Student: The target is a lipoprotein from Haloarchaeobius, possibly one domain of it: MERRQVLSAACGTLPLAGCLLGSDFAVEGAETTVTEHRCIDGAETEGSVRFDGRDAVVVTGDLLLHTRCDAVNVNVFTSNAERERGKAVVEVMPVRPRGTTTSCEHCDDQPVCTYETRVTFSDRVTGVDLLHGLPDGESTDVAVEHRE

The starting design is an antibody Fv: VH: DVQLQESGPSLVKPSQTLSLTCSVTGDSITSGYWSWIRKFPGNRLEYMGYVSDEGSTYYNPSLKSRISITRDTSKNQYYLDLNSVTTEDTATYYCANGDYDYWGQGTLVTVSA VL: DIVLTQSPATLSVTPGNSVSLSCRASQSVDKFLHWYQQKSHESPRLLIKFASSRLSGIPSRFSGSGSGTDFTLSINSVETEDFGMYFCQQDNDSPTTFGGGTKLEIK

How does it sit on the target?

Tutor: Every structure and binding effect here is inferred by computation rather than observed. Numbering runs sequentially along each chain, and binder residues are marked heavy or light.

Light Phe32 lies against target Phe77, Thr78, Ser79 and Val89, while light Phe50 covers target Val89, Asp129 and Leu131. Salt bridges join light Lys31 to target Glu91, light Lys49 to target Asp129 and Asp141, and light Arg54 to target Glu138. Heavy Tyr33, Tyr50 and Tyr100 gather around target Arg83.

Student: In which direction do heavy Gly32 to Asp, heavy Tyr58 to Asp, light Lys31 to Gln and light Ser53 to Thr push binding?

Tutor: Sharply downward, by prediction, with no reliable placement on the target. In the parent, neither heavy position makes steady contact, while light Ser53 touches target Leu131 and hydrogen-bonds to the Asp141 backbone. Adding two acids and removing a salt-bridging lysine may suit this acid-rich site poorly, but no single change can be blamed.

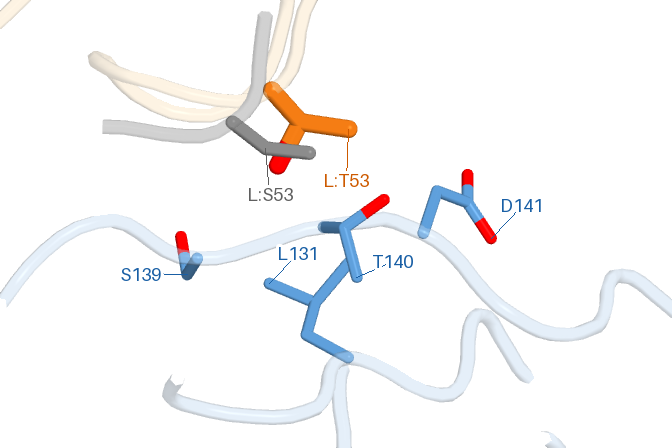
Light Ser53 to Thr is shown near target Leu131 and Asp141, with the old side chain gray, the new one orange and target residues blue. These views use one predicted model apiece and draw its polar contacts as dashes; the discussion ignores those that don't recur across predictions.

Student: How does a candidate with heavy Asp53 to His and light Ser53 to Ala compare with the parent?

Tutor: It is predicted to bind far more tightly and becomes the parent. Heavy His53 rests against target Glu148, where the aspartate faced a like charge. Light Ala53 gives up the serine's hydrogen bond, keeps target Leu131 and adds Thr140. Light Arg54 gains backbone hydrogen bonds with target Ser139 and Thr140, and heavy Asp99 bonds to target His146, although the light Lys31 salt bridge goes. The small alanine may let its loop settle against the target strand, but the two changes cannot be judged separately.

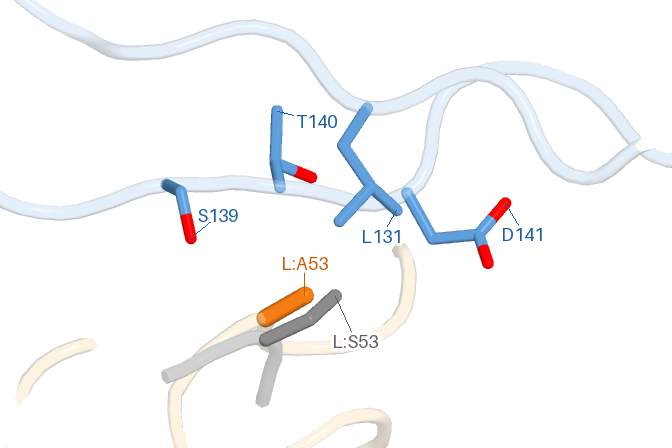
Light Ser53 to Ala is shown beside target Leu131, Ser139 and Thr140.

Student: Are heavy Thr57 to Glu, heavy Asp99 to Gln, light Phe50 to Asn and light Ser52 to Thr likely to hurt the interaction?

Tutor: Yes, they are expected to hurt it badly, and no dependable pose emerges. In the parent, heavy Asp99 bonds to target His146, the light Ser52 backbone bonds to target Ser139, and heavy Thr57 has no steady partner. One possible cost is replacing the light Phe50 ring with a small polar group over hydrophobic target Val89 and Leu131.

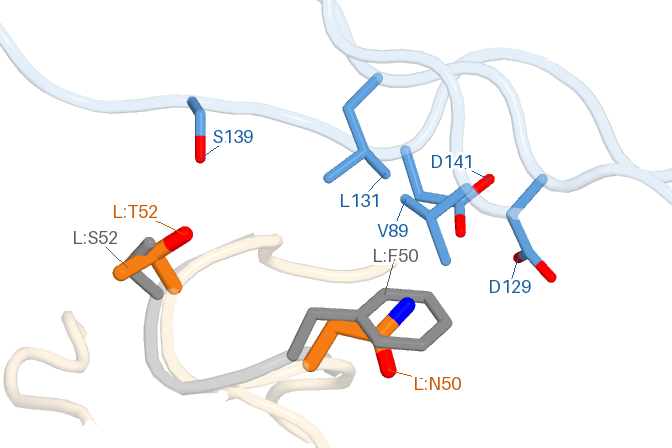
Light Phe50 to Asn and Ser52 to Thr are laid onto the parent's pose near target Val89, Leu131 and Ser139.

Student: Does light Asp93 to Glu improve binding, or is it a liability?

Tutor: Neither; it is predicted to be about neutral, so the parent stays. The aspartate only grazes target Asn80 and Ala81, whereas the longer glutamate lies against Asn80 and hydrogen-bonds to it. The light Lys31 salt bridge also returns, yet these contacts bring no clear benefit.

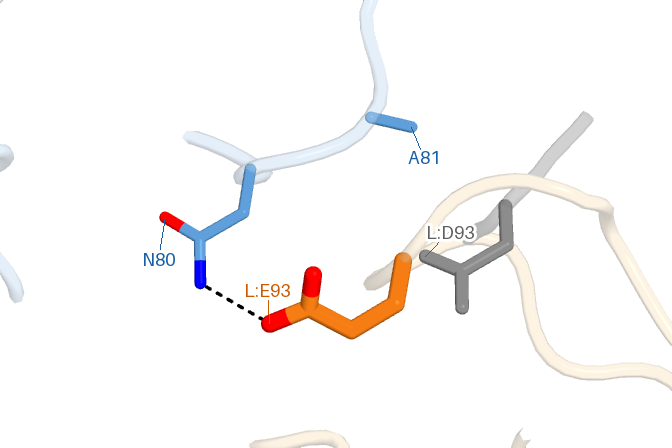
Light Asp93 to Glu is shown beside target Asn80 and Ala81.

Student: Which way does heavy Tyr33 to Ala move binding?

Tutor: Steeply downward, in the prediction. In this parent the tyrosine leans on target Arg85, while alanine makes no lasting contact. An aromatic ring offers a broad face to arginine's flat charged group, which a methyl presumably cannot replace.

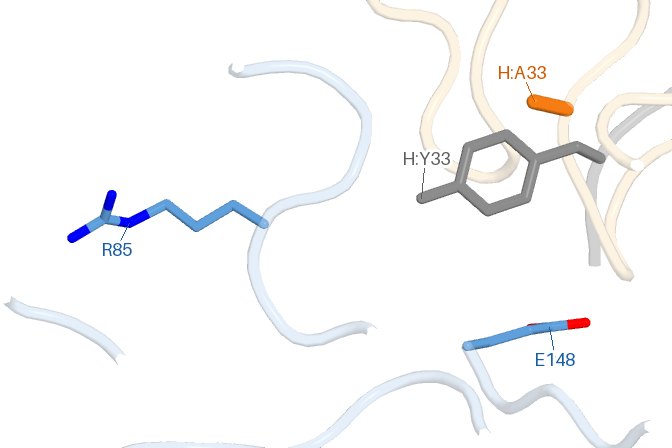
Heavy Tyr33 to Ala is shown with target Arg85 and Glu148.

Student: Describe how the light Asp93 to Thr candidate binds compared with the parent.

Tutor: It is modelled as binding more weakly. Threonine only brushes target Ala81, and heavy Asp99 loses its hydrogen bond to target His146, although light-chain contacts with target Glu91 and Val89 return. Since glutamate is tolerated here, the position may prefer a negative charge or dislike threonine's branching.

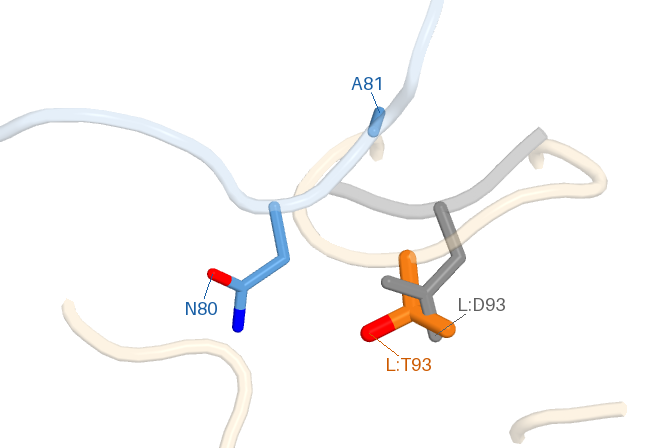
Light Asp93 to Thr is shown beside target Asn80 and Ala81.

Student: Is heavy Asp99 to Tyr likely to harm the interaction?

Tutor: Yes, predicted binding falls. Tyrosine keeps the packing and hydrogen bond with target His146 and adds both with target Lys87, so the contacts alone do not explain the loss. A compact acid may suit that lysine's surroundings better than a bulky neutral ring.

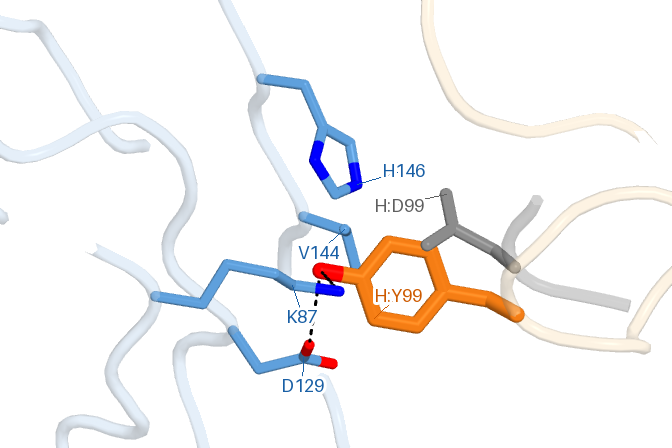
Heavy Asp99 to Tyr is shown near target Lys87 and His146.

Student: Is light Asn92 to Gln an improvement or a liability?

Tutor: It is a large predicted improvement, and this candidate becomes the parent. The backbone hydrogen bonds with target Asn80 and Ala81 remain, and glutamine adds packing against target Ser79. Its extra methylene may fill that space better while keeping a polar tip. Heavy Tyr50 also meets target Arg85, although light Asp91 comes near the like charge of target Glu82.

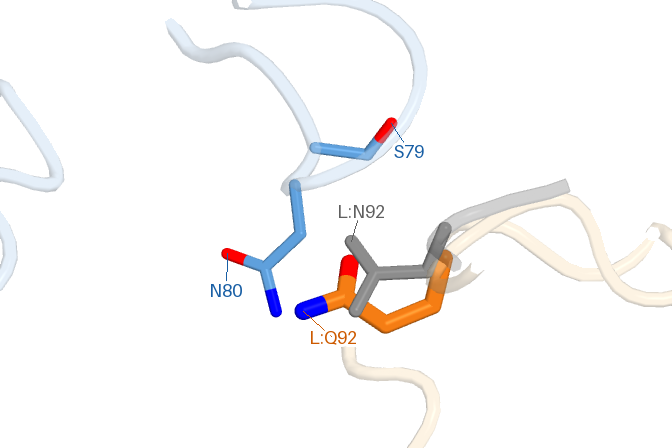
Light Asn92 to Gln is shown beside target Ser79 and Asn80.

Student: Where do heavy Tyr33 to Thr, heavy Tyr50 to Phe, light Lys31 to Asn and light Arg54 to Lys take binding?

Tutor: Far downward, as computed. Heavy Thr33 still touches target Arg85, but heavy Phe50 hardly does. Light Asn31 lacks the parent's salt bridge to target Glu91. Light Lys54 keeps the bridge to target Glu138 but loses the backbone hydrogen bonds along target Ser139 to Asp141. Keeping a charge does not guarantee keeping the bonds around it, though any of these changes could contribute.

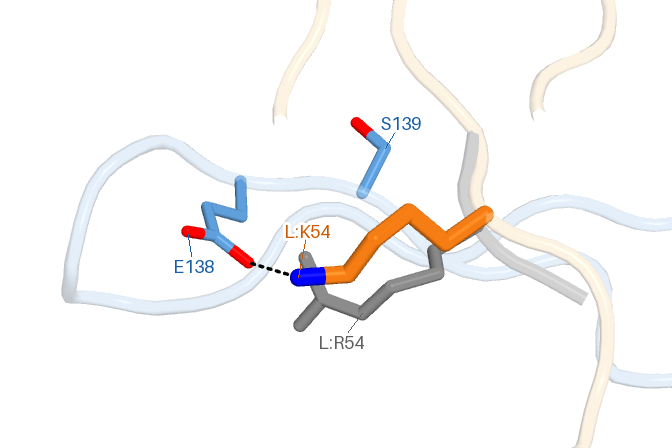
Light Arg54 to Lys is shown with target Glu138 and Ser139.

Student: How does binding compare with the parent's after heavy Tyr33 to Phe, heavy Gly98 to Asn, light Phe32 to Met and light Ala53 to Pro?

Tutor: It is predicted to be much weaker. The pose shifts: heavy Phe33 and Tyr50 meet target Arg83 instead of Arg85, and the heavy Asn98 backbone bonds to Arg83 too. Light Met32 and Pro53 retain their predecessors' partners, but heavy Thr30 leaves target Glu148 and heavy His53 leaves target Thr126. The shifted arrangement may be poorer, though its cause is not isolated.

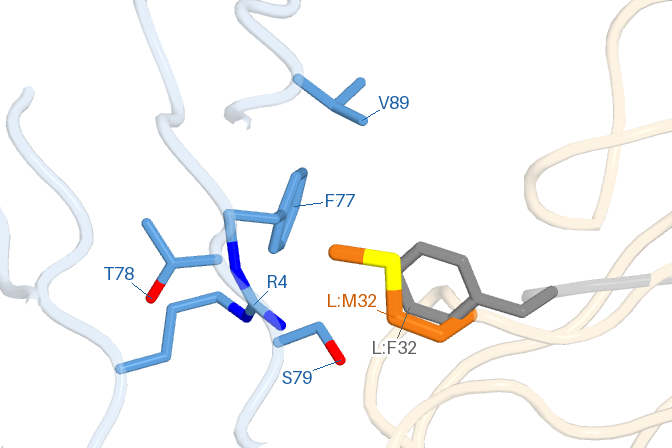
Light Phe32 to Met is shown near target Phe77, Ser79 and Val89.

Student: Would heavy Tyr33 to Asp, light Phe32 to Gln, light Phe50 to Ile and light Asp91 to His hurt the interaction?

Tutor: Yes, severely, according to the prediction, which gives no trustworthy pose. The parent's rings cover target Arg85, Phe77 and Leu131, and its light Asp91 backbone bonds to target Ser79. Removing so much aromatic surface together plausibly leaves too little to seat the binder.

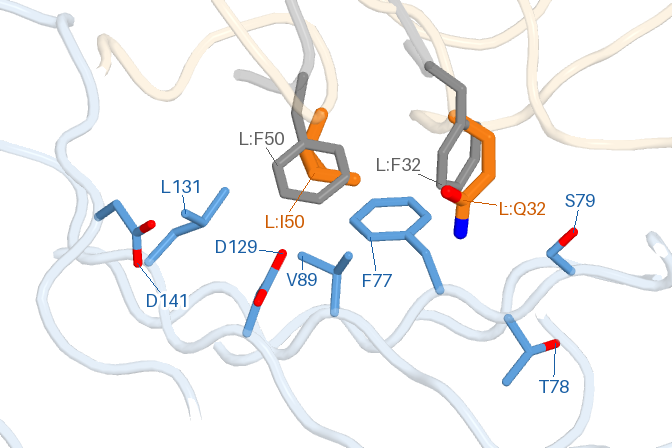
Light Phe32 to Gln and Phe50 to Ile are shown with target Phe77, Val89 and Leu131.

Student: Do heavy Asp99 to His, light Phe32 to Tyr, light Ser52 to Ala and light Ala53 to Pro help, or are they a liability?

Tutor: They are a predicted liability. Light Tyr32 adds a hydrogen bond to the target Phe77 backbone, and light Pro53 touches more of the target strand. However, light Ala52 loses the bond to target Ser139, and heavy His99 lacks the aspartate's bond to target His146 and its salt bridge, present in this parent, to target Lys87. The pose again shifts from target Arg85 toward Arg83. Those losses may outweigh the gains.

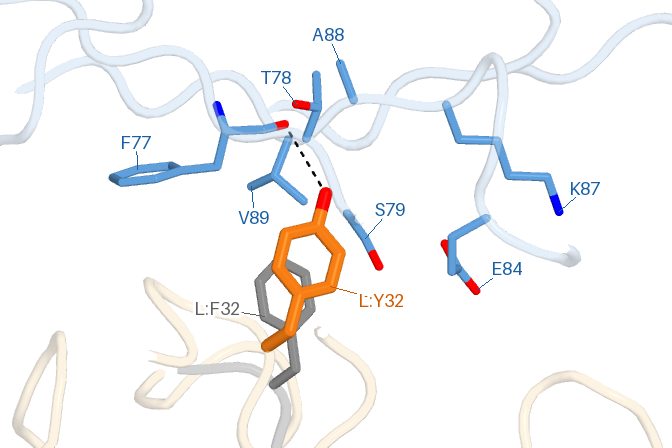
Light Phe32 to Tyr is shown near target Phe77, Thr78 and Ser79.

Student: In which direction does heavy Gly32 to Phe push binding?

Tutor: Nowhere much; predicted binding stays put, and so does the parent. Glycine scarcely reaches target His146 and Arg147, while the ring rests on His146. Heavy Thr30 and His53 lose their respective contacts with target Glu148 and Thr126, perhaps cancelling the gain.

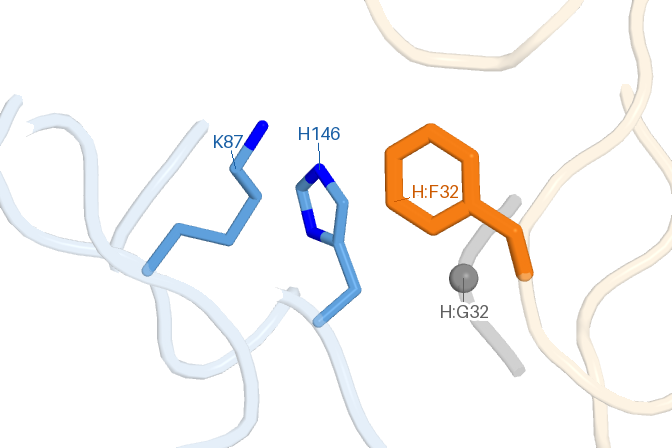
Heavy Gly32 to Phe is shown beside target Lys87 and His146.

Student: Describe binding relative to the parent with heavy Gly32 to Phe, heavy His53 to Asp, light Lys31 to Arg and light Asp93 to Glu.

Tutor: It is predicted to be tighter, and all four changes pass into the new parent. Heavy Phe32 lies against target Lys87 and His146. Heavy Asp53 trades the histidine's contacts with target Thr126 and Glu148 for a salt bridge to target Arg124, so the acid has a more suitable neighbour than at the start. Light Arg31 keeps the bridge to target Glu91 and adds packing on Phe77, while light Glu93 keeps the bond to target Asn80 and packs there too. The heavy Phe32 and light Glu93 changes are each about neutral alone, so the gain may come from the others or from the combination.

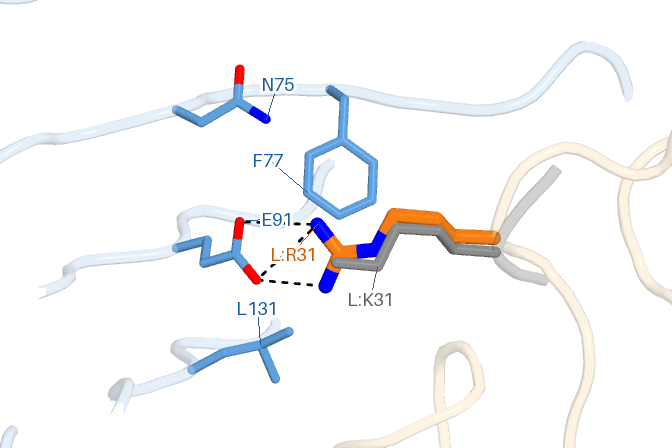
Light Lys31 to Arg is shown with target Phe77 and Glu91.

Student: Are heavy Asp53 to Gln, light Phe32 to Gln, light Lys49 to Tyr and light Ser94 to Met likely to hurt?

Tutor: Yes, a large loss is expected, and the binder's placement becomes uncertain. The changes remove the charges that pair with target Arg124, Asp129 and Asp141, along with the ring on target Phe77. Light Ser94 only skims target Ala81 and Glu84 in the parent. The lost charges and ring are plausible causes, but their shares are unknown.

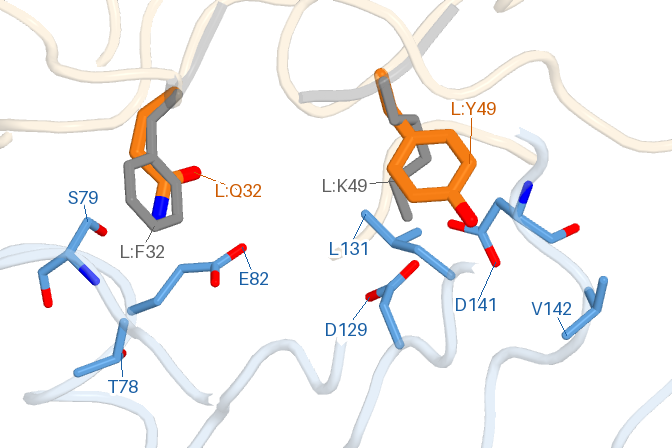
Light Lys49 to Tyr and Phe32 to Gln are laid onto the parent's pose near target Ser79, Asp129 and Asp141.

Student: Which design comes out best overall?

Tutor: The current parent does: VH: DVQLQESGPSLVKPSQTLSLTCSVTGDSITSFYWSWIRKFPGNRLEYMGYVSDEGSTYYNPSLKSRISITRDTSKNQYYLDLNSVTTEDTATYYCANGDYDYWGQGTLVTVSA VL: DIVLTQSPATLSVTPGNSVSLSCRASQSVDRFLHWYQQKSHESPRLLIKFASARLSGIPSRFSGSGSGTDFTLSINSVETEDFGMYFCQQDQESPTTFGGGTKLEIK

It carries heavy Gly32 to Phe and light Lys31 to Arg, Ser53 to Ala, Asn92 to Gln and Asp93 to Glu, with heavy Asp53 restored. Its interface is confidently modelled, and its predicted binding is far better than the starting design's.

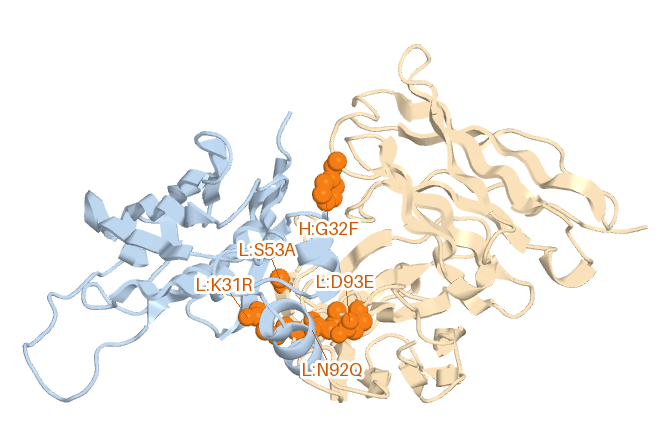
The whole final complex is shown with the target pale blue, the binder pale orange and side chains that differ from the start as orange spheres.

Student: What does this target want from a binder?

Tutor: The predictions favor aromatic packing surrounded by matched charges. Single changes give the clearest evidence: keep the heavy Tyr33 ring on target Arg85, a compact acid at heavy 99 near target Lys87 and His146, glutamine at light 92 against target Ser79, and either acid at light 93 by target Asn80.

Combined changes suggest, less firmly, keeping light Phe32 on target Phe77 and light Phe50 over target Val89 and Leu131, with a small light Ala53 beside light Arg54 and its backbone bonds to the target strand. Positive side chains at light 31, 49 and 54 meet the target's acids, while heavy Asp53 can pair with target Arg124.

The predictions disfavor stripping away those rings or charges, and combinations that draw the heavy tyrosines from target Arg85 toward Arg83. Extra contacts alone are not enough to recommend a change.